# Reading a Two-Helix Binder Against 7,8-Dihydroneopterin Aldolase

The target is 7,8-dihydroneopterin aldolase from Candidatus Glassbacteria.

Target sequence: MDRLTLSGMKFYSHSGLFSFEKDVGQLFEIDVDCYVDLAKAARTDKVGDTVNYPLLFQAVKKIMEHSSFNLMERLAGEIAETALRDFPIRKITVRCRKPRVPVKGFIDYAEVEICREK

Starting binder sequence: NRDEEKIEKLEKIRKELLIEIRQFVKDKGFDMDDLSDEEKEILFKEFVDLKKPEIDKIKKLLQ

Structure prediction before any mutation:
Amino acid sequence: MDRLTLSGMKFYSHSGLFSFEKDVGQLFEIDVDCYVDLAKAARTDKVGDTVNYPLLFQAVKKIMEHSSFNLMERLAGEIAETALRDFPIRKITVRCRKPRVPVKGFIDYAEVEICREK
Amino acid sequence: NRDEEKIEKLEKIRKELLIEIRQFVKDKGFDMDDLSDEEKEILFKEFVDLKKPEIDKIKKLLQ
């Protein structure tokens, strides 16, 4: 199945379990892999035949900037459910990362990946 | 662009607060890296209350 990806989207969000995270906020990184048949758009060259990814970006941005969830799983789930509801996407994978994990040692980031189908 | 400038400003304030909270925890006689999540949250709530004016600047920037 064909795929359209928005990768490395960066947002400042107040989501998190700790009071510091909720009040101060932190940077998150988001990837979305949208599984959709692109054969028509590849043939017609019409924007209406594909996923409007600028609008998808704005939908993700709205969730990230206006939500305060405890878990990355909940945040990624909200993105997935919103994208499936509002865009012609059959299946989506959302990756949500904290690039600045407060864990001592050799961890570059924490990431959850959520997969949802319509 | 405007969103990138906003994120840079927010990250600068956040970095300063992270330095301060580590010192706050140290001043209380603890090492942040050795605390449980529950112990961290107790100290983090106290720190956030103490630094509310600075944290309110972040909320203002996000408006």
């Amino acid at each position: 199945m064909d795929r359209l990806t928005l990768s490395g989207m960066k947002f400042y969000s107040h989501s998190g379990l700790f009071s510091f995270e909720k009040d101060v906020g932190q940077l998150f990184e988001i990837d979305v892999d949208c599984y959709v048949d692109l054969a028509k758009a590849a043939r017609t060259d019409k924007v209406g035949d594909t996923v409007n990814y600028p609008l998808l970006f704005q939908a993700v941005k709205k969730i990230m900037e206006h939500s305060s969830f405890n878990l990355m799983e909940r945040l990624a789930g909200e993105i997935a459910e919103t994208a499936l509801r509002d865009f012609p996407i059959r299946k989506i994978t959302v990756r949500c990362r904290k690039p600045r994990v407060p864990v001592k040692g050799f961890i570059d980031y924490a990431e959850v990946e959520i997969c949802r189908e319509k | 662009n405007r969103d990138e400038e906003k994120i840079e400003k927010l990250e600068k304030i956040r970095k300063e607060l992270l330095i301060e909270i580590r010192q706050f925890v140290k001043d209380k006689g603890f090492d942040m890296d050795d605390l449980s999540d529950e112990e961290k949250e107790i100290l983090f709530k106290e720190f956030v209350d103490l630094k509310k004016p600075e944290i309110d600047k972040i909320k203002k920037l996000l408006q």

Every structure and every binding outcome here is computed; none has been measured.

## Round 1: E11P

Problem: Position 11 lies in the binder's first helix. E11P replaces a charged, flexible glutamate with proline, the one standard residue whose ring closes back onto its own backbone. What happens when it goes into the middle of this helix?

Solution: The substitution ranks lower than the starting design, which stays in place as the best design so far. Glu11 has little to give up, making only slight contact with the target's Tyr12, Gln26 and Leu27. With Pro11, the model cannot settle on a reliable placement. Since so little contact was at stake, the likelier cause is the helix itself: proline generally disrupts a helix when placed inside one.

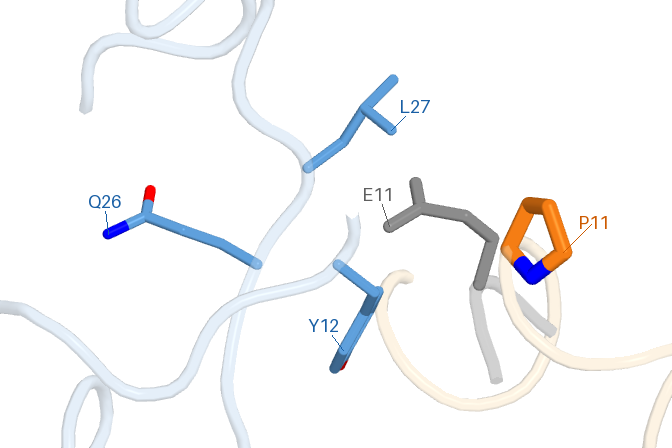
The E11P substitution laid onto the earlier design's pose, with the old side chain in gray, the new one in orange and the target's Tyr12, Gln26 and Leu27 in blue. Here and below, any dashes link polar atoms that lie close in one sampled model; only those that persist from model to model count as bonds in the text.

## Round 2: K15Q/E41F

Problem: Two substitutions arrive together. K15Q, in helix 1, trades a positive charge for a neutral polar group. E41F, in helix 2, trades a negative charge for a large aromatic ring. Does the pair help or hurt?

Solution: By the model, this pair is more likely to bind, and it becomes the best design so far. Position 15 has no lasting contact with the target before or after. At position 41, the glutamate touches the target's Phe18 and Ser19 and hydrogen-bonds to Ser19, both to its side chain and to its backbone. Phe41 gives up those hydrogen bonds and rests against the target's Leu17 and Phe18. A greasy ring suits greasy neighbors, which may explain the gain, but the two substitutions were never tested apart.

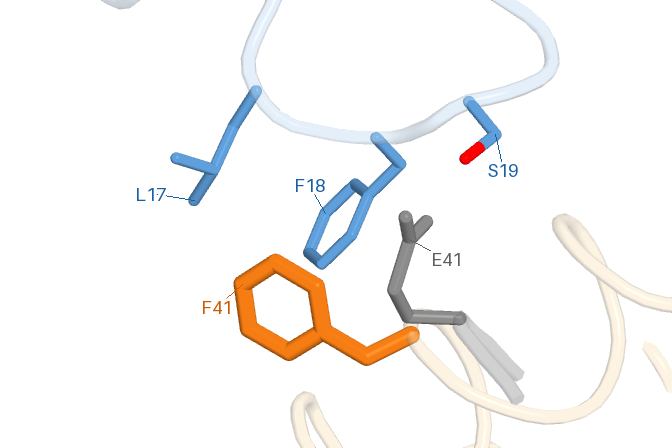
The E41F substitution, shown with the target's Leu17, Phe18 and Ser19.

## Round 3: L17N

Problem: Position 17 is in helix 1. L17N keeps the side chain at a similar size but turns it from greasy to polar. Is size enough?

Solution: No: the variant ranks far lower, and the K15Q/E41F design remains the best so far. Leu17 lies against the target's Phe20 and Val24, two nonpolar side chains. Asn17 gets no trustworthy placement in the model. The probable reason is polarity, as an amide is a poor partner for a nonpolar surface.

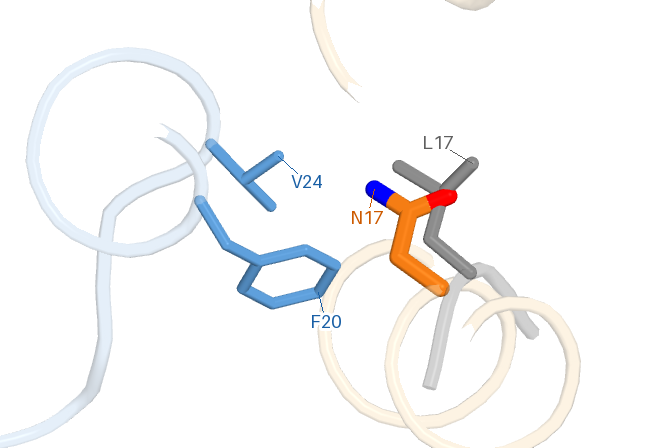
The L17N substitution laid onto the earlier design's pose, with the target's Phe20 and Val24.

## Round 4: D3E

Problem: Position 3 is near the start of helix 1. D3E keeps the negative charge and lengthens the side chain by one carbon. Does the extra reach matter?

Solution: The prediction hardly moves. D3E ranks about level with the best design so far, which is kept. Asp3 forms a salt bridge with the target's Lys61. In the variant that salt bridge is gone, and Glu3 sits close to the target's Glu65, a residue of the same charge. On paper that looks like a loss, yet the ranking barely registers it, so this contact at the edge of the helix seems to carry little weight.

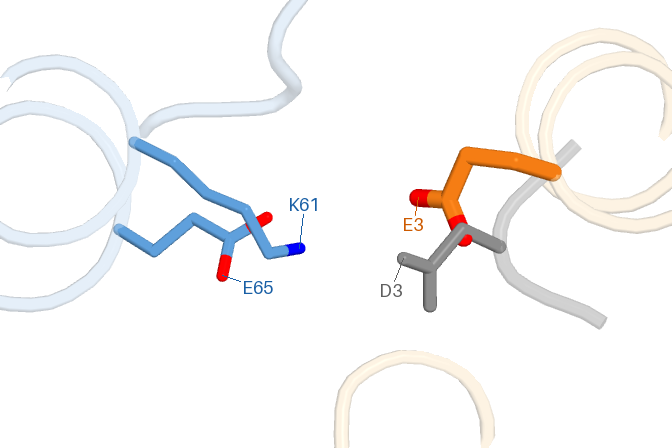
The D3E substitution, shown with the target's Lys61 and Glu65.

## Round 5: R14Q/F41E

Problem: R14Q, in helix 1, removes a positive charge and shortens the side chain. F41E, in helix 2, restores the glutamate of the starting design. What does the combination do?

Solution: This double substitution is less likely to bind, by the model, and is not carried forward. Arg14 touches the target's Tyr12, Val24 and Gln26; Gln14 keeps only Gln26. Glu41 recovers its hydrogen bonds to Ser19 but leaves Leu17. Elsewhere, the binder's Asp3 loses its salt bridge with Lys61, and Val48 loses its contact with Ser19. The shorter Gln14 may simply reach less of the target, though the round cannot divide the blame between the two positions.

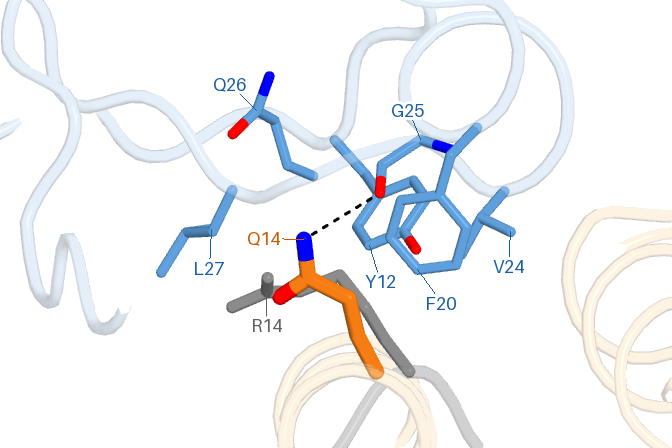
The R14Q substitution, shown with the target's Tyr12, Phe20, Val24, Gly25, Gln26 and Leu27.

## Round 6: L18A

Problem: Position 18 sits beside position 17 in helix 1. L18A keeps the side chain nonpolar but cuts it down to a single methyl group. Can the interface spare the bulk?

Solution: It apparently cannot, for L18A ranks far lower and the best design so far is unchanged. Leu18 rests on the target's Phe20, and with alanine the model no longer finds a dependable pose. Ala18 is still nonpolar, so the missing volume against that aromatic ring is the natural suspect.

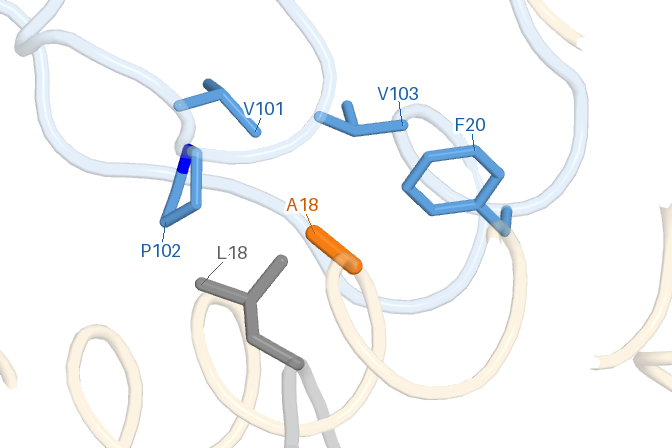
The L18A substitution, shown with the target's Phe20, Val101, Pro102 and Val103.

## Round 7: L18M/F41R

Problem: L18M swaps leucine for another nonpolar side chain, longer and more flexible. Alongside it, F41R puts a long, positively charged side chain where the aromatic ring was. Is either change tolerated?

Solution: Taken together they are not, and the pair ranks far lower; the best design so far holds its place. Before the change, Leu18 meets the target's Phe20 while Phe41 meets Leu17 and Phe18. Afterward, neither new side chain has a pose the model trusts. Placing a charge beside nonpolar residues is a plausible cost of F41R, but the round does not show how much of the drop belongs to Met18.

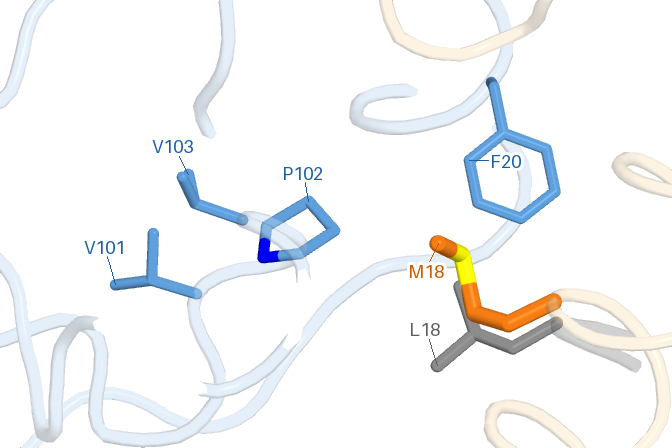
The L18M substitution, shown with the target's Phe20, Val101, Pro102 and Val103.

## Round 8: K59L

Problem: Position 59 is toward the end of helix 2. K59L replaces a positive charge with a greasy side chain. Would more nonpolar surface serve better here?

Solution: The model says it would not. K59L is much less likely to bind, and the design before it carries on. Lys59 lies against the target's Asp23 and forms a salt bridge with it. Leucine cannot pair with that negative charge, which probably accounts for at least part of the fall, and the predicted placement becomes unreliable.

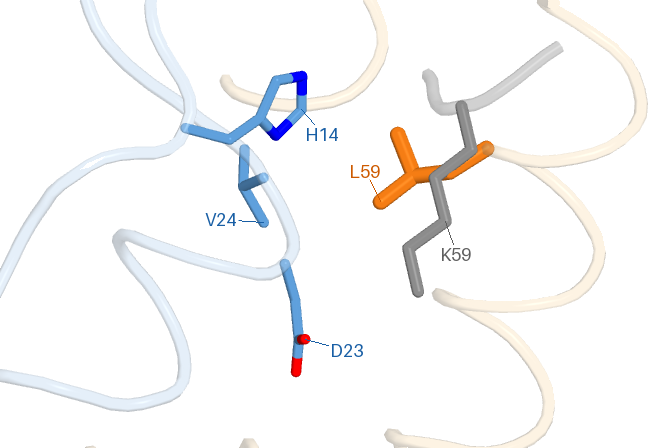
The K59L substitution, shown with the target's His14, Asp23 and Val24.

## Round 9: L10A

Problem: Position 10 is in the first half of helix 1. L10A makes the same cut as L18A did, from a bulky nonpolar side chain to a methyl group. Does the same thing follow?

Solution: Quite the reverse: L10A ranks far higher and becomes the best design so far, now carrying L10A, K15Q and E41F. Leu10 rests on the target's Tyr12, and Ala10 still does. Around it, the binder's Ile7 gains contact with Phe11 and Tyr12, and Glu11 reaches Arg100. Two contacts disappear, Arg14 with Tyr12 and Leu62 with His14. A smaller side chain may let its neighbors come closer to the target, and here that appears to be worth more than the lost bulk.

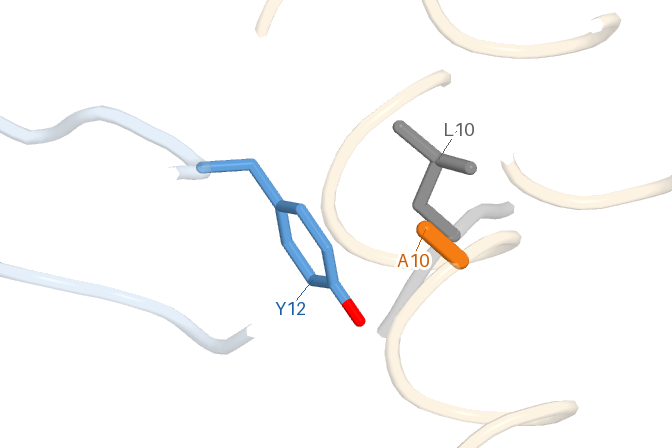
The L10A substitution, shown with the target's Tyr12.

## Round 10: L18R

Problem: Back to position 18, in the new background. L18R brings length and a positive charge in place of a compact nonpolar side chain. Can arginine fill the spot?

Solution: L18R falls far down the ranking, and the L10A design stays the best so far. Leu18 now touches the target's Pro102 as well as Phe20, both nonpolar. No confident position emerges for Arg18. Its charge is a likely problem against such neighbors, and the target's Arg100, which is nearby and also positive, would not welcome it.

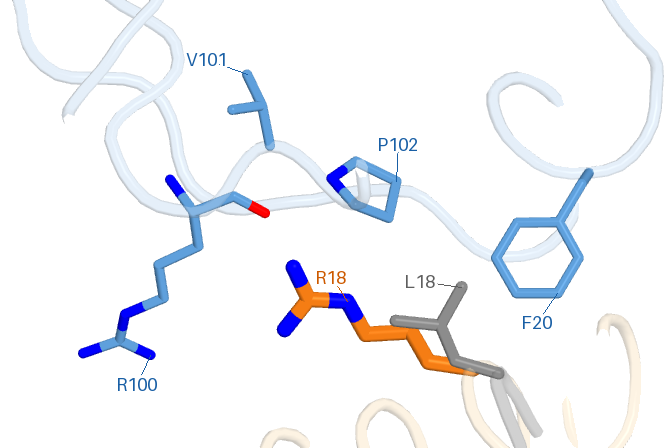
The L18R substitution laid onto the earlier design's pose, with the target's Phe20, Arg100, Val101 and Pro102.

## Round 11: K45Y/I55V

Problem: Both substitutions are in helix 2. K45Y exchanges a charged side chain for an aromatic one, and I55V trims a single carbon from a nonpolar side chain. Are these gentle changes?

Solution: Not in the prediction, where the pair is much less likely to bind and is set aside. Position 45 only grazes the target's Ser19 in both versions. Ile55 touches Asp23 and Val24; Val55 keeps Asp23 alone. Farther off, the binder's Ile7 loses Phe11, and Glu11 loses its contact and salt bridge with Arg100. Arg14 gains Tyr12, without rescuing the ranking. The smaller Val55 may reach Val24 less well, but the round leaves the two substitutions entangled.

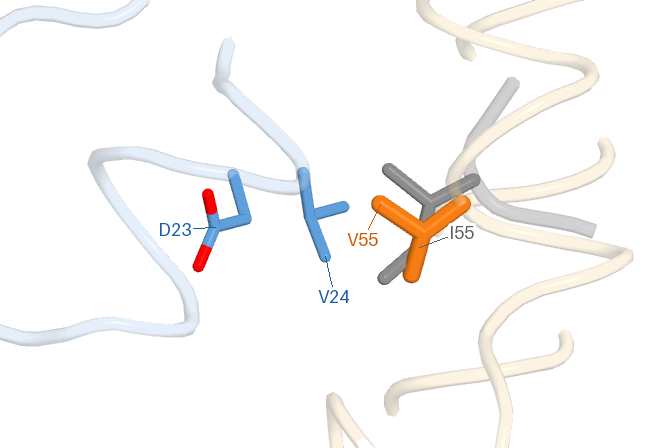
The I55V substitution, shown with the target's Asp23 and Val24.

## Round 12: R22Y

Problem: Position 22 is in the second half of helix 1. R22Y replaces a long, charged side chain with an aromatic one. What can a residue do if it has no lasting contact with the target?

Solution: A good deal, it seems, because R22Y ranks far lower and the best design so far stands. Neither Arg22 nor Tyr22 holds a steady contact. The visible losses lie elsewhere in the binder: Ile7 leaves the target's Phe11, and Arg14 loses its hydrogen bonds to the backbone of Gly25 and Arg100. How a change at position 22 leads to those losses, the contacts do not say.

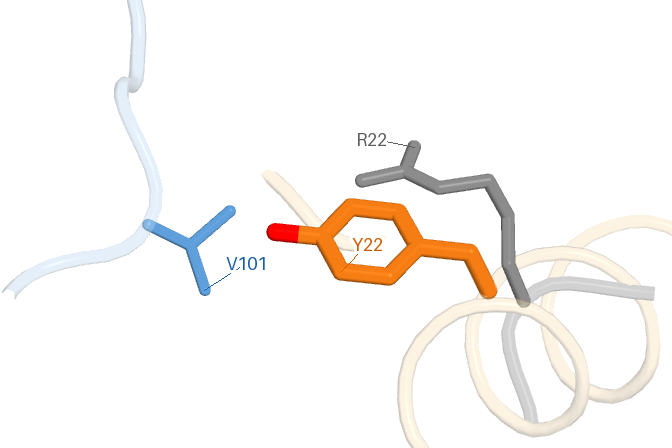
The R22Y substitution, shown with the target's Val101.

## Round 13: F44Y

Problem: Position 44 is in helix 2. F44Y keeps the aromatic ring and adds one hydroxyl group. Does that small polar addition count?

Solution: There is next to no difference in rank, and the best design so far is kept. Phe44 and Tyr44 touch the same two target residues, Phe18 and Phe20. What the two side chains share, an aromatic ring, is probably what matters here.

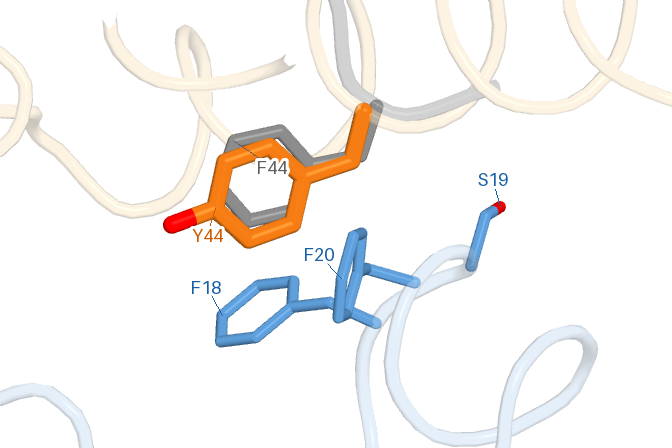
The F44Y substitution, shown with the target's Phe18, Ser19 and Phe20.

## Round 14: V48I

Problem: Position 48, also in helix 2, holds a valine. V48I adds a single carbon and stays nonpolar. Is a little more grease a little more binding?

Solution: Far from it: V48I ranks far lower and is dropped. Val48 touches the target's Ser19 and Asp23. Ile48 keeps both and adds Phe20, so a tally of contacts would point the wrong way. The contacts leave the result unexplained; the added bulk may fit poorly, but that is only a guess.

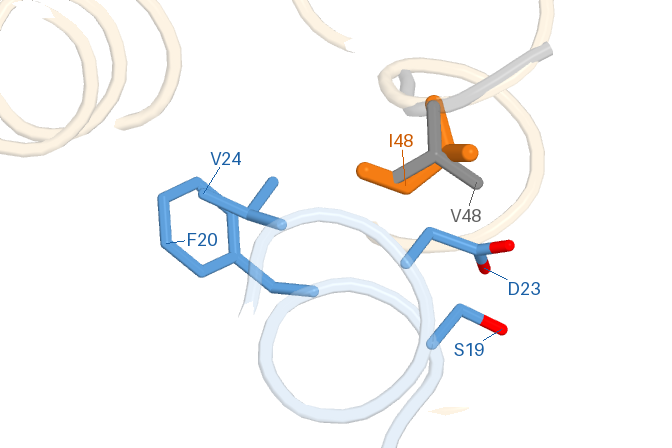
The V48I substitution, shown with the target's Ser19, Phe20, Asp23 and Val24.

## Round 15: R14G

Problem: R14G removes the whole side chain at position 14 of helix 1, leaving only a hydrogen. How much rests on that arginine?

Solution: Plenty, by the model, which finds R14G much less likely to bind. The best design so far remains. Arg14 touches the target's Val24 and Gln26, and its side chain hydrogen-bonds to the backbone of Gly25 and Arg100. Glycine has no side chain to do any of this, and the model loses confidence in the pose.

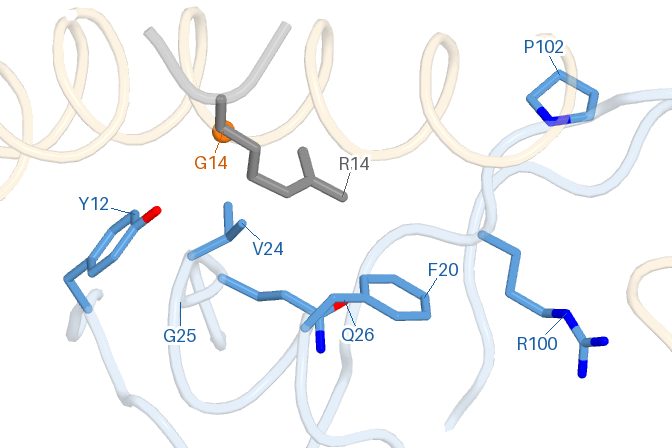
The R14G substitution, shown with the target's Tyr12, Phe20, Val24, Gly25, Gln26, Arg100 and Pro102.

## Round 16: I21T

Problem: Position 21 is one helical turn beyond position 17. I21T gives a slightly smaller side chain that carries a hydroxyl group. Will a partly polar residue do?

Solution: It will not, on this prediction; I21T sinks far below the best design so far, which is retained. Ile21 sits against the target's Phe20, and Thr21 has no placement the model stands behind. Lost nonpolar surface against that ring is the likely reason.

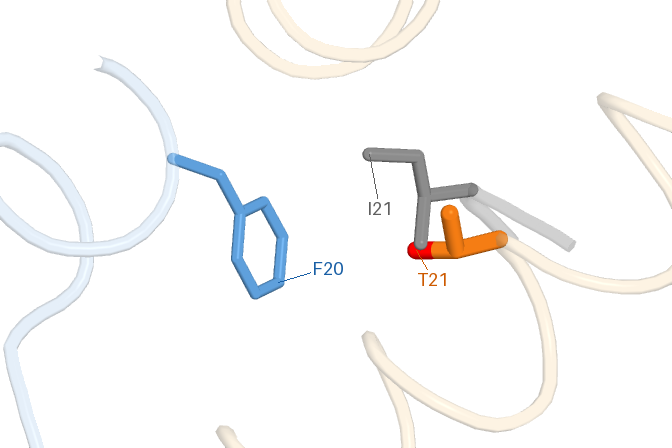
The I21T substitution, shown with the target's Phe20.

## Round 17: R14F

Problem: Position 14 once more. R14F supplies bulk, unlike glycine, but no charge and no hydrogen-bonding group. Is bulk what the site needs?

Solution: Bulk alone does not suffice: R14F ranks far lower, and the best design so far is again unchanged. Phe14 cannot replace the side-chain hydrogen bonds that Arg14 makes to the backbone of Gly25 and Arg100, and its pose is not predicted with confidence. Losing that polar role is the probable reason.

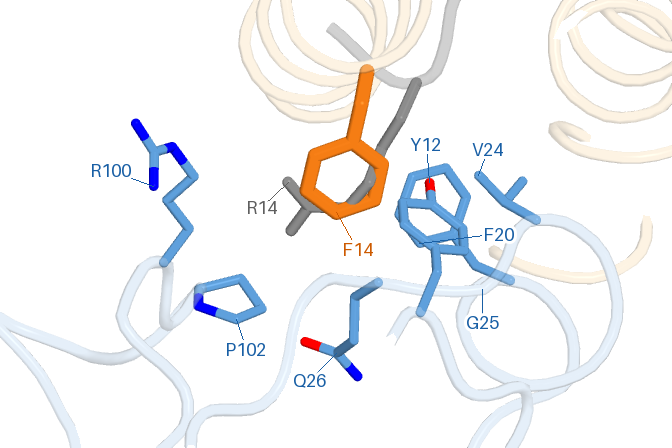
The R14F substitution, shown with the target's Tyr12, Phe20, Val24, Gly25, Gln26, Arg100 and Pro102.

## The Overall Best: L10A/K15Q/E41F

The overall best is the starting design with L10A, K15Q and E41F. It ranks far higher than the start, and its interface is predicted with confidence.

Final binder sequence: NRDEEKIEKAEKIRQELLIEIRQFVKDKGFDMDDLSDEEKFILFKEFVDLKKPEIDKIKKLLQ

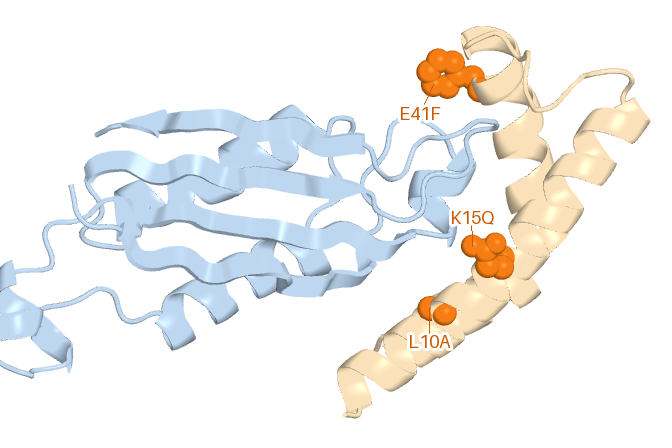
The whole final complex, with the target in pale blue, the binder in pale orange and the side chains that differ from the start as orange spheres.

## What This Target Wants from a Binder

The predictions favor a nonpolar core built around the target's Phe20. From helix 1, the binder's Leu17, Leu18 and Ile21 supply it, and the polar, charged or shortened replacements tried there all rank far lower. From helix 2, position 44 wants an aromatic ring, with or without a hydroxyl. Position 41 seems to prefer phenylalanine near the target's Leu17 and Phe18, although every test there came with a second substitution.

Two charged residues also look important. Arg14 combines reach with hydrogen bonds to the target's backbone, and glycine and phenylalanine both fail to stand in for it; glutamine did no better, though it was tested only alongside F41E. Lys59 answers the target's Asp23, so a greasy side chain is a poor choice there. By contrast, Asp3 can become glutamate at little predicted cost.

Size needs judging position by position. Next to the target's Tyr12, position 10 favors a small alanine, while position 18 does not tolerate one. Position 48 favors valine over the larger isoleucine, and Ile55 is best left alone, with the caution that its valine variant was tested together with K45Y. Avoid proline at position 11, and keep Arg22 even though it has no steady contact with the target. Extra contacts do not guarantee a better ranking, as V48I shows.